The target was the hemimethylated DNA-binding domain-containing protein from Cyclophyllidea.

Target sequence: MSAALSMRSKPKPASIPQPPKIIELHERKHVFLGASQKVREKRPYNLKFSIGQVVRHRHGFKAVVIGWDEFAAAPPSWMVLHYPRFEREMEVRQQPNYRLLADFKDTLYQIGPIYAPEDELTSLTPDELKSAGSKLYPHEPIIHHSTISEYFDYFDGTKFSPRPWLRRIYPQG

Starting minibinder sequence: MVSNRELYELLERRLGEFVAFLESLIASGEDSRKGWTRQDTRDYIGDIRRELAIVRELIEWEDARDRRR

Predicted starting complex, target first:
């Protein structure tokens, strides 16, 4: 019986290492899909949208920009799963991509942040911003998402003002 | 529901096909544009190959698990 504890472990392969998961693969590369930990000191001239800007996705929902990458920073495995056509995948890789919080009122369900290429997004005009806003409460946020206050201090009627931690990562927007 | 093995095999196939696609773009001179150089395309191929190696490890882990059943 003295070896019984070791013999109990022998009949079970209890020490088999867990294989790496695809999620761990993505995390190893510190790829955060527009959630940079590194200060973006310079703003590339080719970016159309800034932190706190309200945009519309071609699928119809409004969103607010909470991050960007000059070229897609998603892992190749993420890219091949989300873009089945290789020509489109290269188009997405070679343009700016944005991390977004989608307006719950447009999506009708709560979703986590979205990572979308620039060519799927447009700015809202001043008239569109006015139409989306409250006439009684013009500074009420027009993007409804449960995490909005983690990123922004307030909405000024046209854009969201980033909290200090987000402003440190994106000092030029 | 797709099993882990099925997902990893799909990724291996798609990533391998994408390397071939990118190499074909380099050969035809269609791999670059303003702001994105041929070296950027080569670096991306390198990234894909590193992920292929990891996916192949995941498949090997699934094979070893299946053999113990």
């Amino acid at each position: 019986m003295s070896a019984a504890l070791s013999m109990r472990s022998k009949p079970k392969p209890a020490s088999i290492p867990q294989p790496p998961k695809i999620i761990e693969l993505h995390e190893r590369k510190h790829v955060f899909l527009g959630a940079s930990q590194k200060v973006r000191e310079k703003r590339p001239y080719n970016l159309k949208f800034s932190i706190g800007q309200v945009v519309r996705h071609r699928h119809g929902f409004k969103a607010v920009v909470i991050g960007w990458d000059e070229f897609a920073a998603a892992p190749p495995s993420w890219m091949v799963l989300h873009y089945p056509r290789f020509e489109r995948e290269m188009e997405v890789r070679q343009q700016p991509n944005y991390r977004l919080l989608a307006d719950f009122k447009d999506t009708l369900y709560q979703i986590g942040p979205i990572y979308a290429p620039e060519d799927e997004l447009t700015s809202l005009t001043p008239d569109e911003l006015k139409s989306a806003g409250s006439k009684l409460y013009p500074h009420e946020p027009i993007i409804h998402h449960s995490t909005i206050s983690e990123y922004f201090d307030y909405f000024d009627g046209t854009k969201f003002s980033p909290r200090p931690w987000l402003r440190r990562i994106y000092p030029q927007g | 529901m797709v099993s882990n093995r099925e997902l990893y095999e799909l990724l291996e196939r798609r990533l391998g096909e994408f390397v071939a696609f990118l190499e074909s773009l380099i050969a035809s001179g269609e791999d670059s544009r303003k702001g994105w150089t041929r070296q950027d395309t080569r670096d991306y191929i390198g990234d894909i190959r590193r992920e292929l190696a990891i996916v192949r490890e995941l498949i090997e882990w699934e094979d070893a698990r299946d053999r113990r059943r």

All structures and binding outcomes described here were computed rather than measured.

With L22S, the binder was predicted to rank alongside the starting design, which remained the incumbent. Leu22, in binder helix 1, had rested against target Met90, which the smaller serine hardly reached. Binder Leu25 came into contact with Met90, perhaps compensating for the loss.

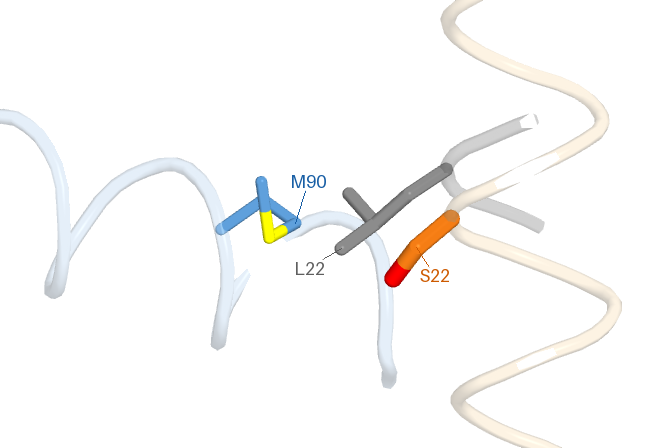
L22S beside target Met90, with the old side chain in gray, the new one in orange and the target residue in blue. Dashes in these pictures mark polar contacts in a single prediction; the description keeps to bonds found in a majority of the models.

For L22F, the predicted interface was about as good as the incumbent's, and the mutation was not kept. Phenylalanine preserved the contact with target Met90, but the binder shifted, its Phe18 leaving Met90 for target Val80 and Pro84. Extra bulk apparently offered no net benefit.

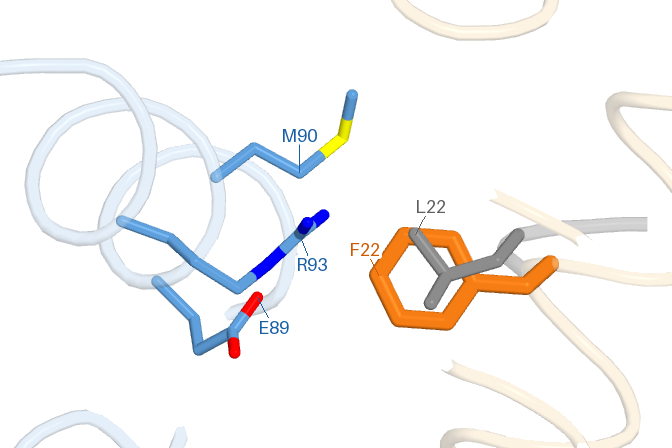
L22F with target Glu89, Met90 and Arg93.

The E51V mutant was predicted to perform on par with the incumbent and was set aside. Glu51, in binder helix 3, had touched target Pro76 and hydrogen-bonded to the backbone and side chain of target Ser77. Valine could form neither bond, but it kept Pro76 and reached target Ile22, possibly an even exchange of polar for nonpolar contact.

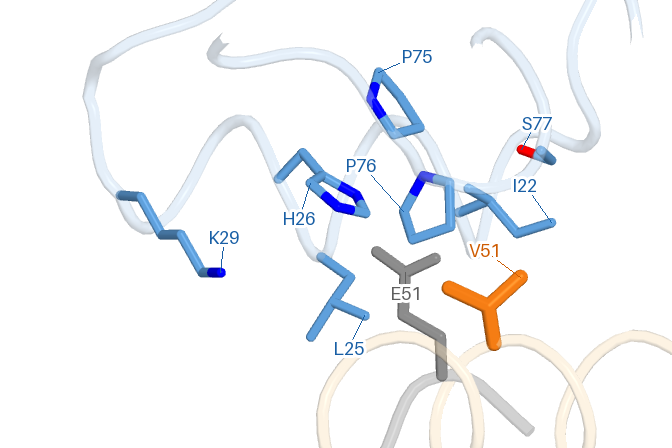
E51V with target residues including Ile22, Pro76 and Ser77.

Under E51L, the modelled interface became weaker, so the binder retained Glu51. Leucine lay against target Ile22, Pro76 and Ser77 without the hydrogen bonds. Since valine had also lost those bonds, the penalty may have come from accommodating a larger nonpolar group, which coincided with binder Leu7 leaving target Leu81.

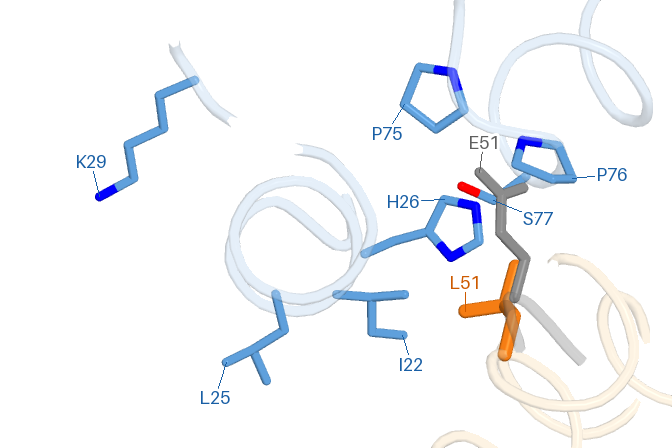
E51L with target residues including Ile22, Pro76 and Ser77.

When I54D was modelled, the stability of the complex was essentially unaffected, and the incumbent stood. Ile54, in binder helix 3, had leaned on target Leu25, which aspartate only grazed. That nonpolar contact seemed dispensable, although new contacts elsewhere, such as binder Leu58 with target Lys21, may have offset its loss.

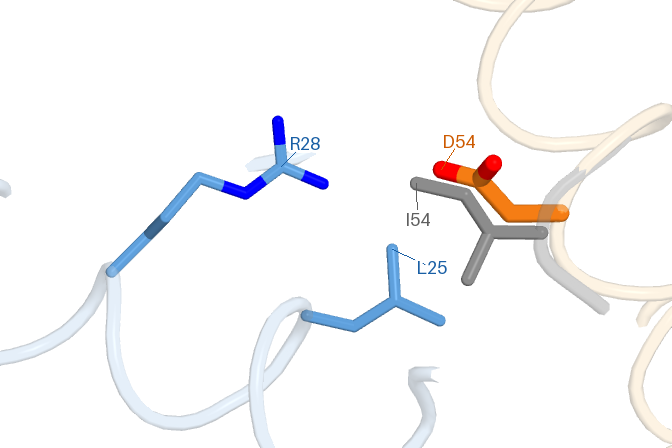
I54D with target Leu25 and Arg28.

The K34Y mutant gained predicted affinity and became the incumbent. Lys34, in binder helix 2, had made no lasting contact, whereas tyrosine settled against target Glu87 and Met90. The binder repositioned, its Leu25 meeting Met90 and its Trp36 hydrogen-bonding to that residue's backbone while leaving target Phe71. The aromatic ring probably helped by offering a broad surface to the flexible methionine.

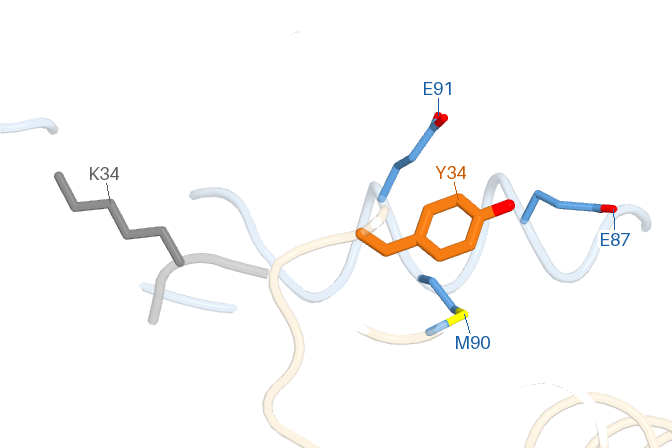
K34Y with target Glu87, Met90 and Glu91, the old binder superimposed on the new pose.

With F21D, the binder was predicted to rank below the new incumbent, and the mutation was discarded. Phe21, in binder helix 1, had spanned target Phe86, Glu87 and Met90, but aspartate reached only Phe86. The pose also changed, drawing binder Arg14 away from target Pro84 and Phe86. A short, charged side chain presumably covered this partly nonpolar patch poorly.

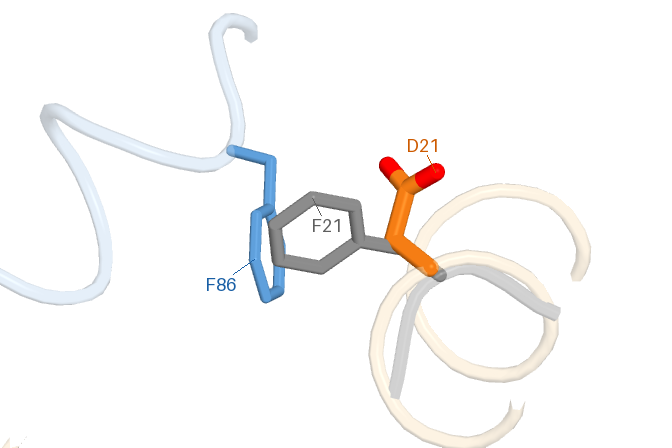
F21D with target Phe86, the old binder superimposed on the new pose.

For L11D/F21N/E60M, the predicted interface was far worse than that of the incumbent, which was retained. No reliable binding arrangement emerged. Binder Leu11 had contacted target Ser77 and Leu81, binder Phe21 had covered the patch around target Phe86, and binder Glu60 had lacked a steady partner. Making two nonpolar helix 1 residues polar was a plausible cause, although the individual effects could not be separated.

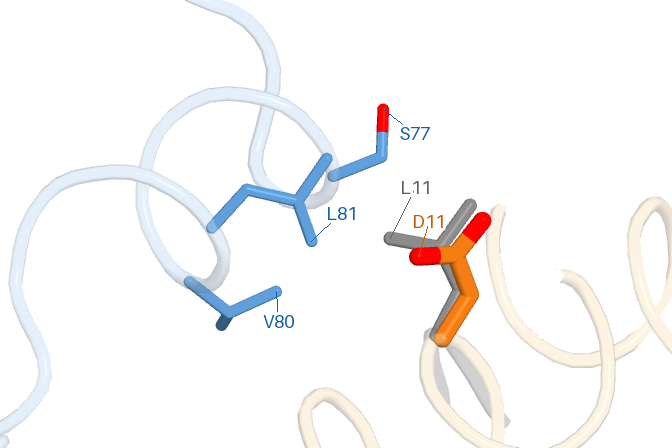
L11D with target Ser77, Val80 and Leu81, the mutant superimposed on the earlier design's pose.

The F18L/I48T/E51D mutant was predicted to perform better than the incumbent, and all three mutations were carried forward with K34Y. In binder helix 1, Leu18 kept phenylalanine's contacts with target Phe86 and Glu89 but exchanged Met90 for Val80. In helix 3, Thr48 touched target Pro76 as isoleucine had. Binder Asp51 preserved both hydrogen bonds to target Ser77 and added a salt bridge with target Arg28. The shorter acid may have placed its charge more favorably, but no single mutation could be credited.

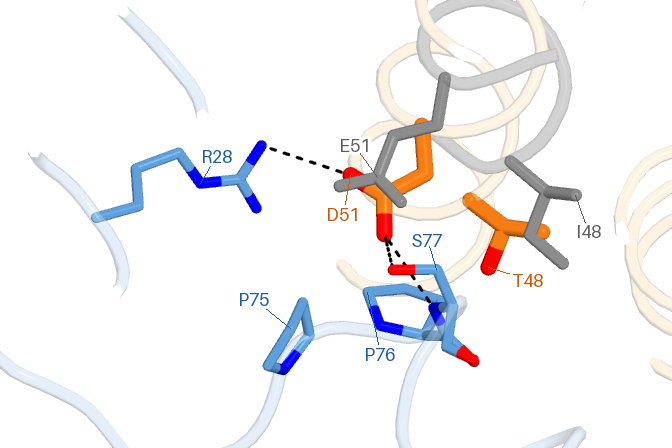
E51D and I48T with target Arg28, Pro75, Pro76 and Ser77.

Under L11F/R14I/L25V, the predicted interface became much weaker, leaving the incumbent in place. The mutant could not be positioned with confidence. In binder helix 1, Arg14 had lain along target Val80, Pro84 and Phe86 and hydrogen-bonded to the backbone of Tyr83 and Pro84, which an isoleucine side chain cannot do. Added bulk beside target Leu81 at binder position 11, or a shorter reach toward target Met90 from position 25, might also have contributed.

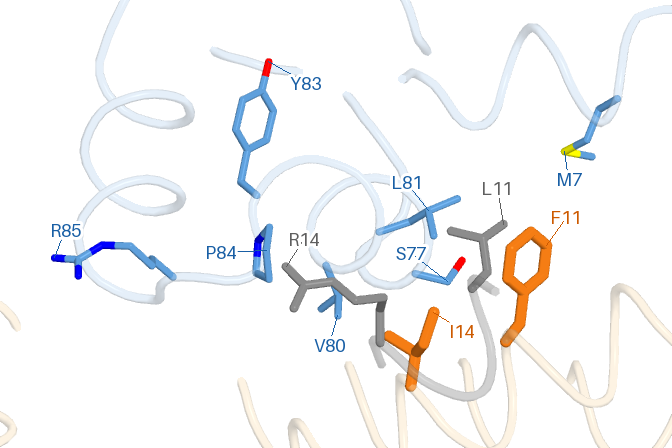
R14I and L11F with target residues including Val80, Leu81, Tyr83 and Pro84.

When L22S/T48R/I54V was modelled, the complex was greatly destabilized, and the mutations were dropped. No dependable pose was available to explain why. Binder Leu22 had only brushed target Met90, while binder Thr48 and Ile54 had met target Pro76 and Lys21, respectively. A long, charged arginine beside Pro76 was one suspect, although the earlier tolerance of L22S need not have persisted in this background.

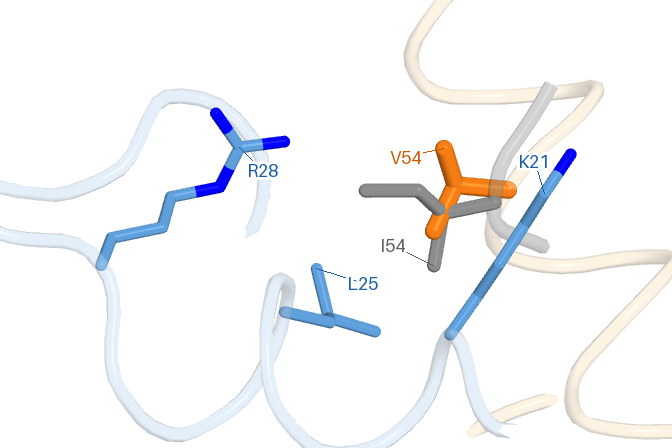
I54V with target Lys21, Leu25 and Arg28.

The L18Y mutant lost predicted affinity, so the binder kept Leu18. Tyrosine touched the same target residues, Val80, Phe86 and Glu89, but hydrogen bonds from binder Tyr44 to target Glu89 and from binder Gly35 to target Gln94 disappeared. The larger, hydroxyl-bearing side chain may have unsettled the interface more than a new salt bridge between binder Arg50 and target Glu24 could repay.

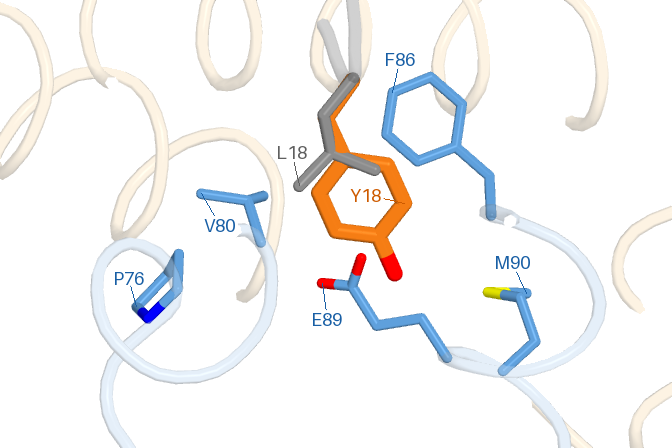
L18Y with target Pro76, Val80, Phe86, Glu89 and Met90.

With R14E/L15M/E17Y, the binder was predicted to rank far below the incumbent and was not retained. Its placement on the target was uncertain. All three helix 1 positions had been engaged: Arg14 with the target's Tyr83–Pro84 backbone, Leu15 with target Pro76, Ser77 and Val80, and Glu17 with target Phe86. Glutamate's inability to donate arginine's hydrogen bonds offered one possible explanation.

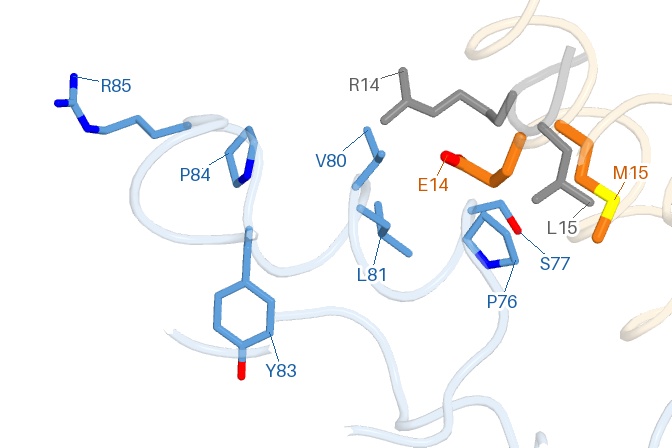
R14E and L15M with target residues including Pro76, Val80, Tyr83 and Pro84.

For R14E/R50H/L58Q, the predicted interface was far poorer, and the incumbent again stood. No trustworthy pose was obtained. Replacing binder Arg50 might have eased repulsion from target Arg28, but the mutant also lost Arg14 and the nonpolar Leu58, which had rested on target Pro19 and Ile22. Every mutant lacking Arg14 had fared badly, though none changed it alone.

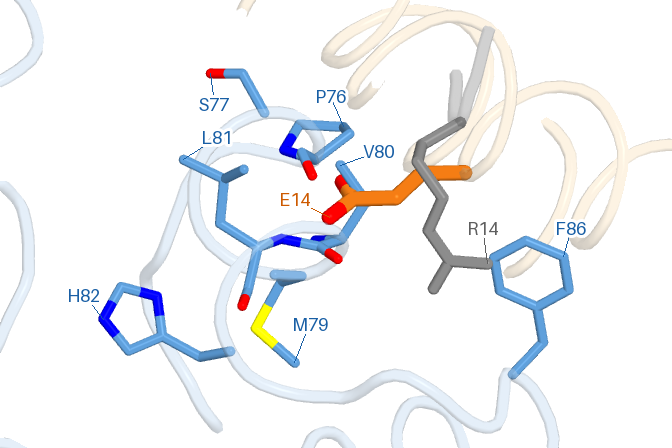
R14E with target residues including Val80, Leu81 and Phe86, the mutant superimposed on the earlier design's pose.

The L22A mutant was predicted to perform far worse than the incumbent and was rejected. Alanine lost leucine's marginal contact with target Met90, and the binder moved, separating its Arg14 from target Phe86 and its Leu15 from target Val80. So slight a direct contact did not explain so large a penalty. Because serine had been tolerated in the starting design, any supporting role of binder Leu22 probably depended on the intervening mutations.

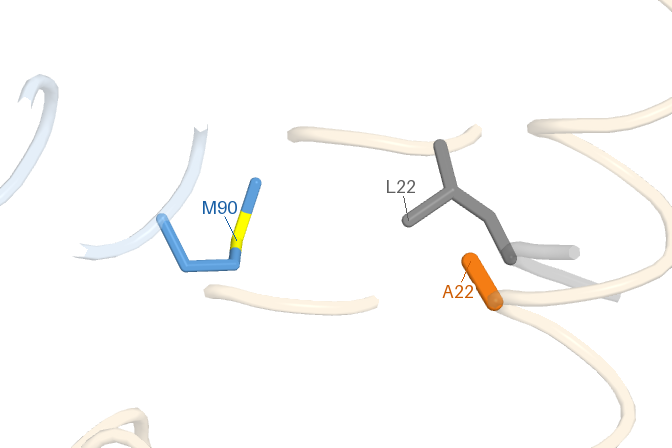
L22A with target Met90.

Under L15I/F21I/R69K, the predicted interface became neither clearly stronger nor weaker, and the incumbent was kept. Binder Ile15 lost leucine's contacts with target Pro76, Ser77 and Val80, binder Ile21 touched only target Phe86, and the binder's terminal residue stayed unengaged. In the altered pose, binder Val2 reached target Leu81 and binder Leu7 reached target Pro20 and Ser77, which may have balanced the losses.

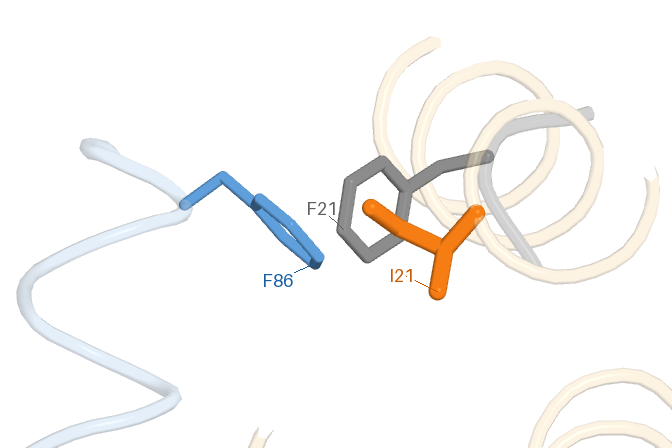
F21I with target Phe86, the old binder superimposed on the new pose.

The best design overall was therefore F18L/K34Y/I48T/E51D, which was predicted to bind far better than the starting design, with a confidently modelled interface.

Final sequence: MVSNRELYELLERRLGELVAFLESLIASGEDSRYGWTRQDTRDYIGDTRRDLAIVRELIEWEDARDRRR

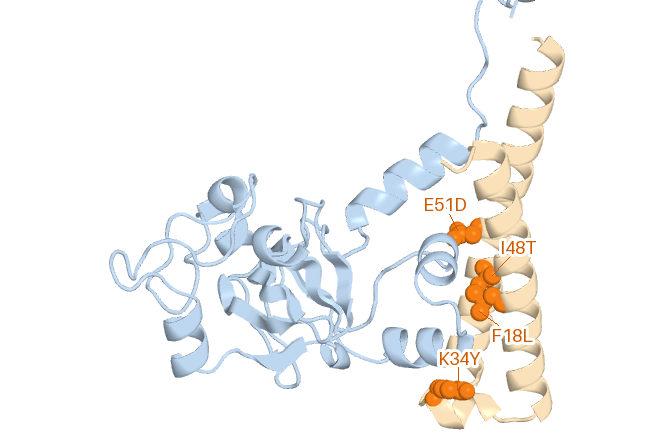
The whole final complex, with the target in pale blue, the binder in pale orange and the side chains that differ from the start as orange spheres.

Taken together, the predictions favored a binder that covered the target surface from Pro76 to Met90 with a largely nonpolar helix 1 face, comprising Leu7, Leu11, Leu15, Leu18, Phe21 and Leu25. Around this face, they favored a hydrogen-bond donor, binder Arg14, at the target's Tyr83–Pro84 backbone, and aromatic binder residues: Tyr34 and Trp36 at target Met90, and Tyr44 at target Glu89. Of these, only Tyr34 was shown individually to help. In helix 3, the preferred combination placed a compact Thr48 on target Pro76, an acidic Asp51 between target Ser77 and Arg28, and a nonpolar Leu58 on target Pro19 and Ile22.

The predictions disfavored aspartate at binder position 21, tyrosine at 18, leucine at 51 and, in the improved background, alanine at 22. Less directly, the combined mutants argued against replacing Arg14, charging position 11 or placing a bulky cation at position 48.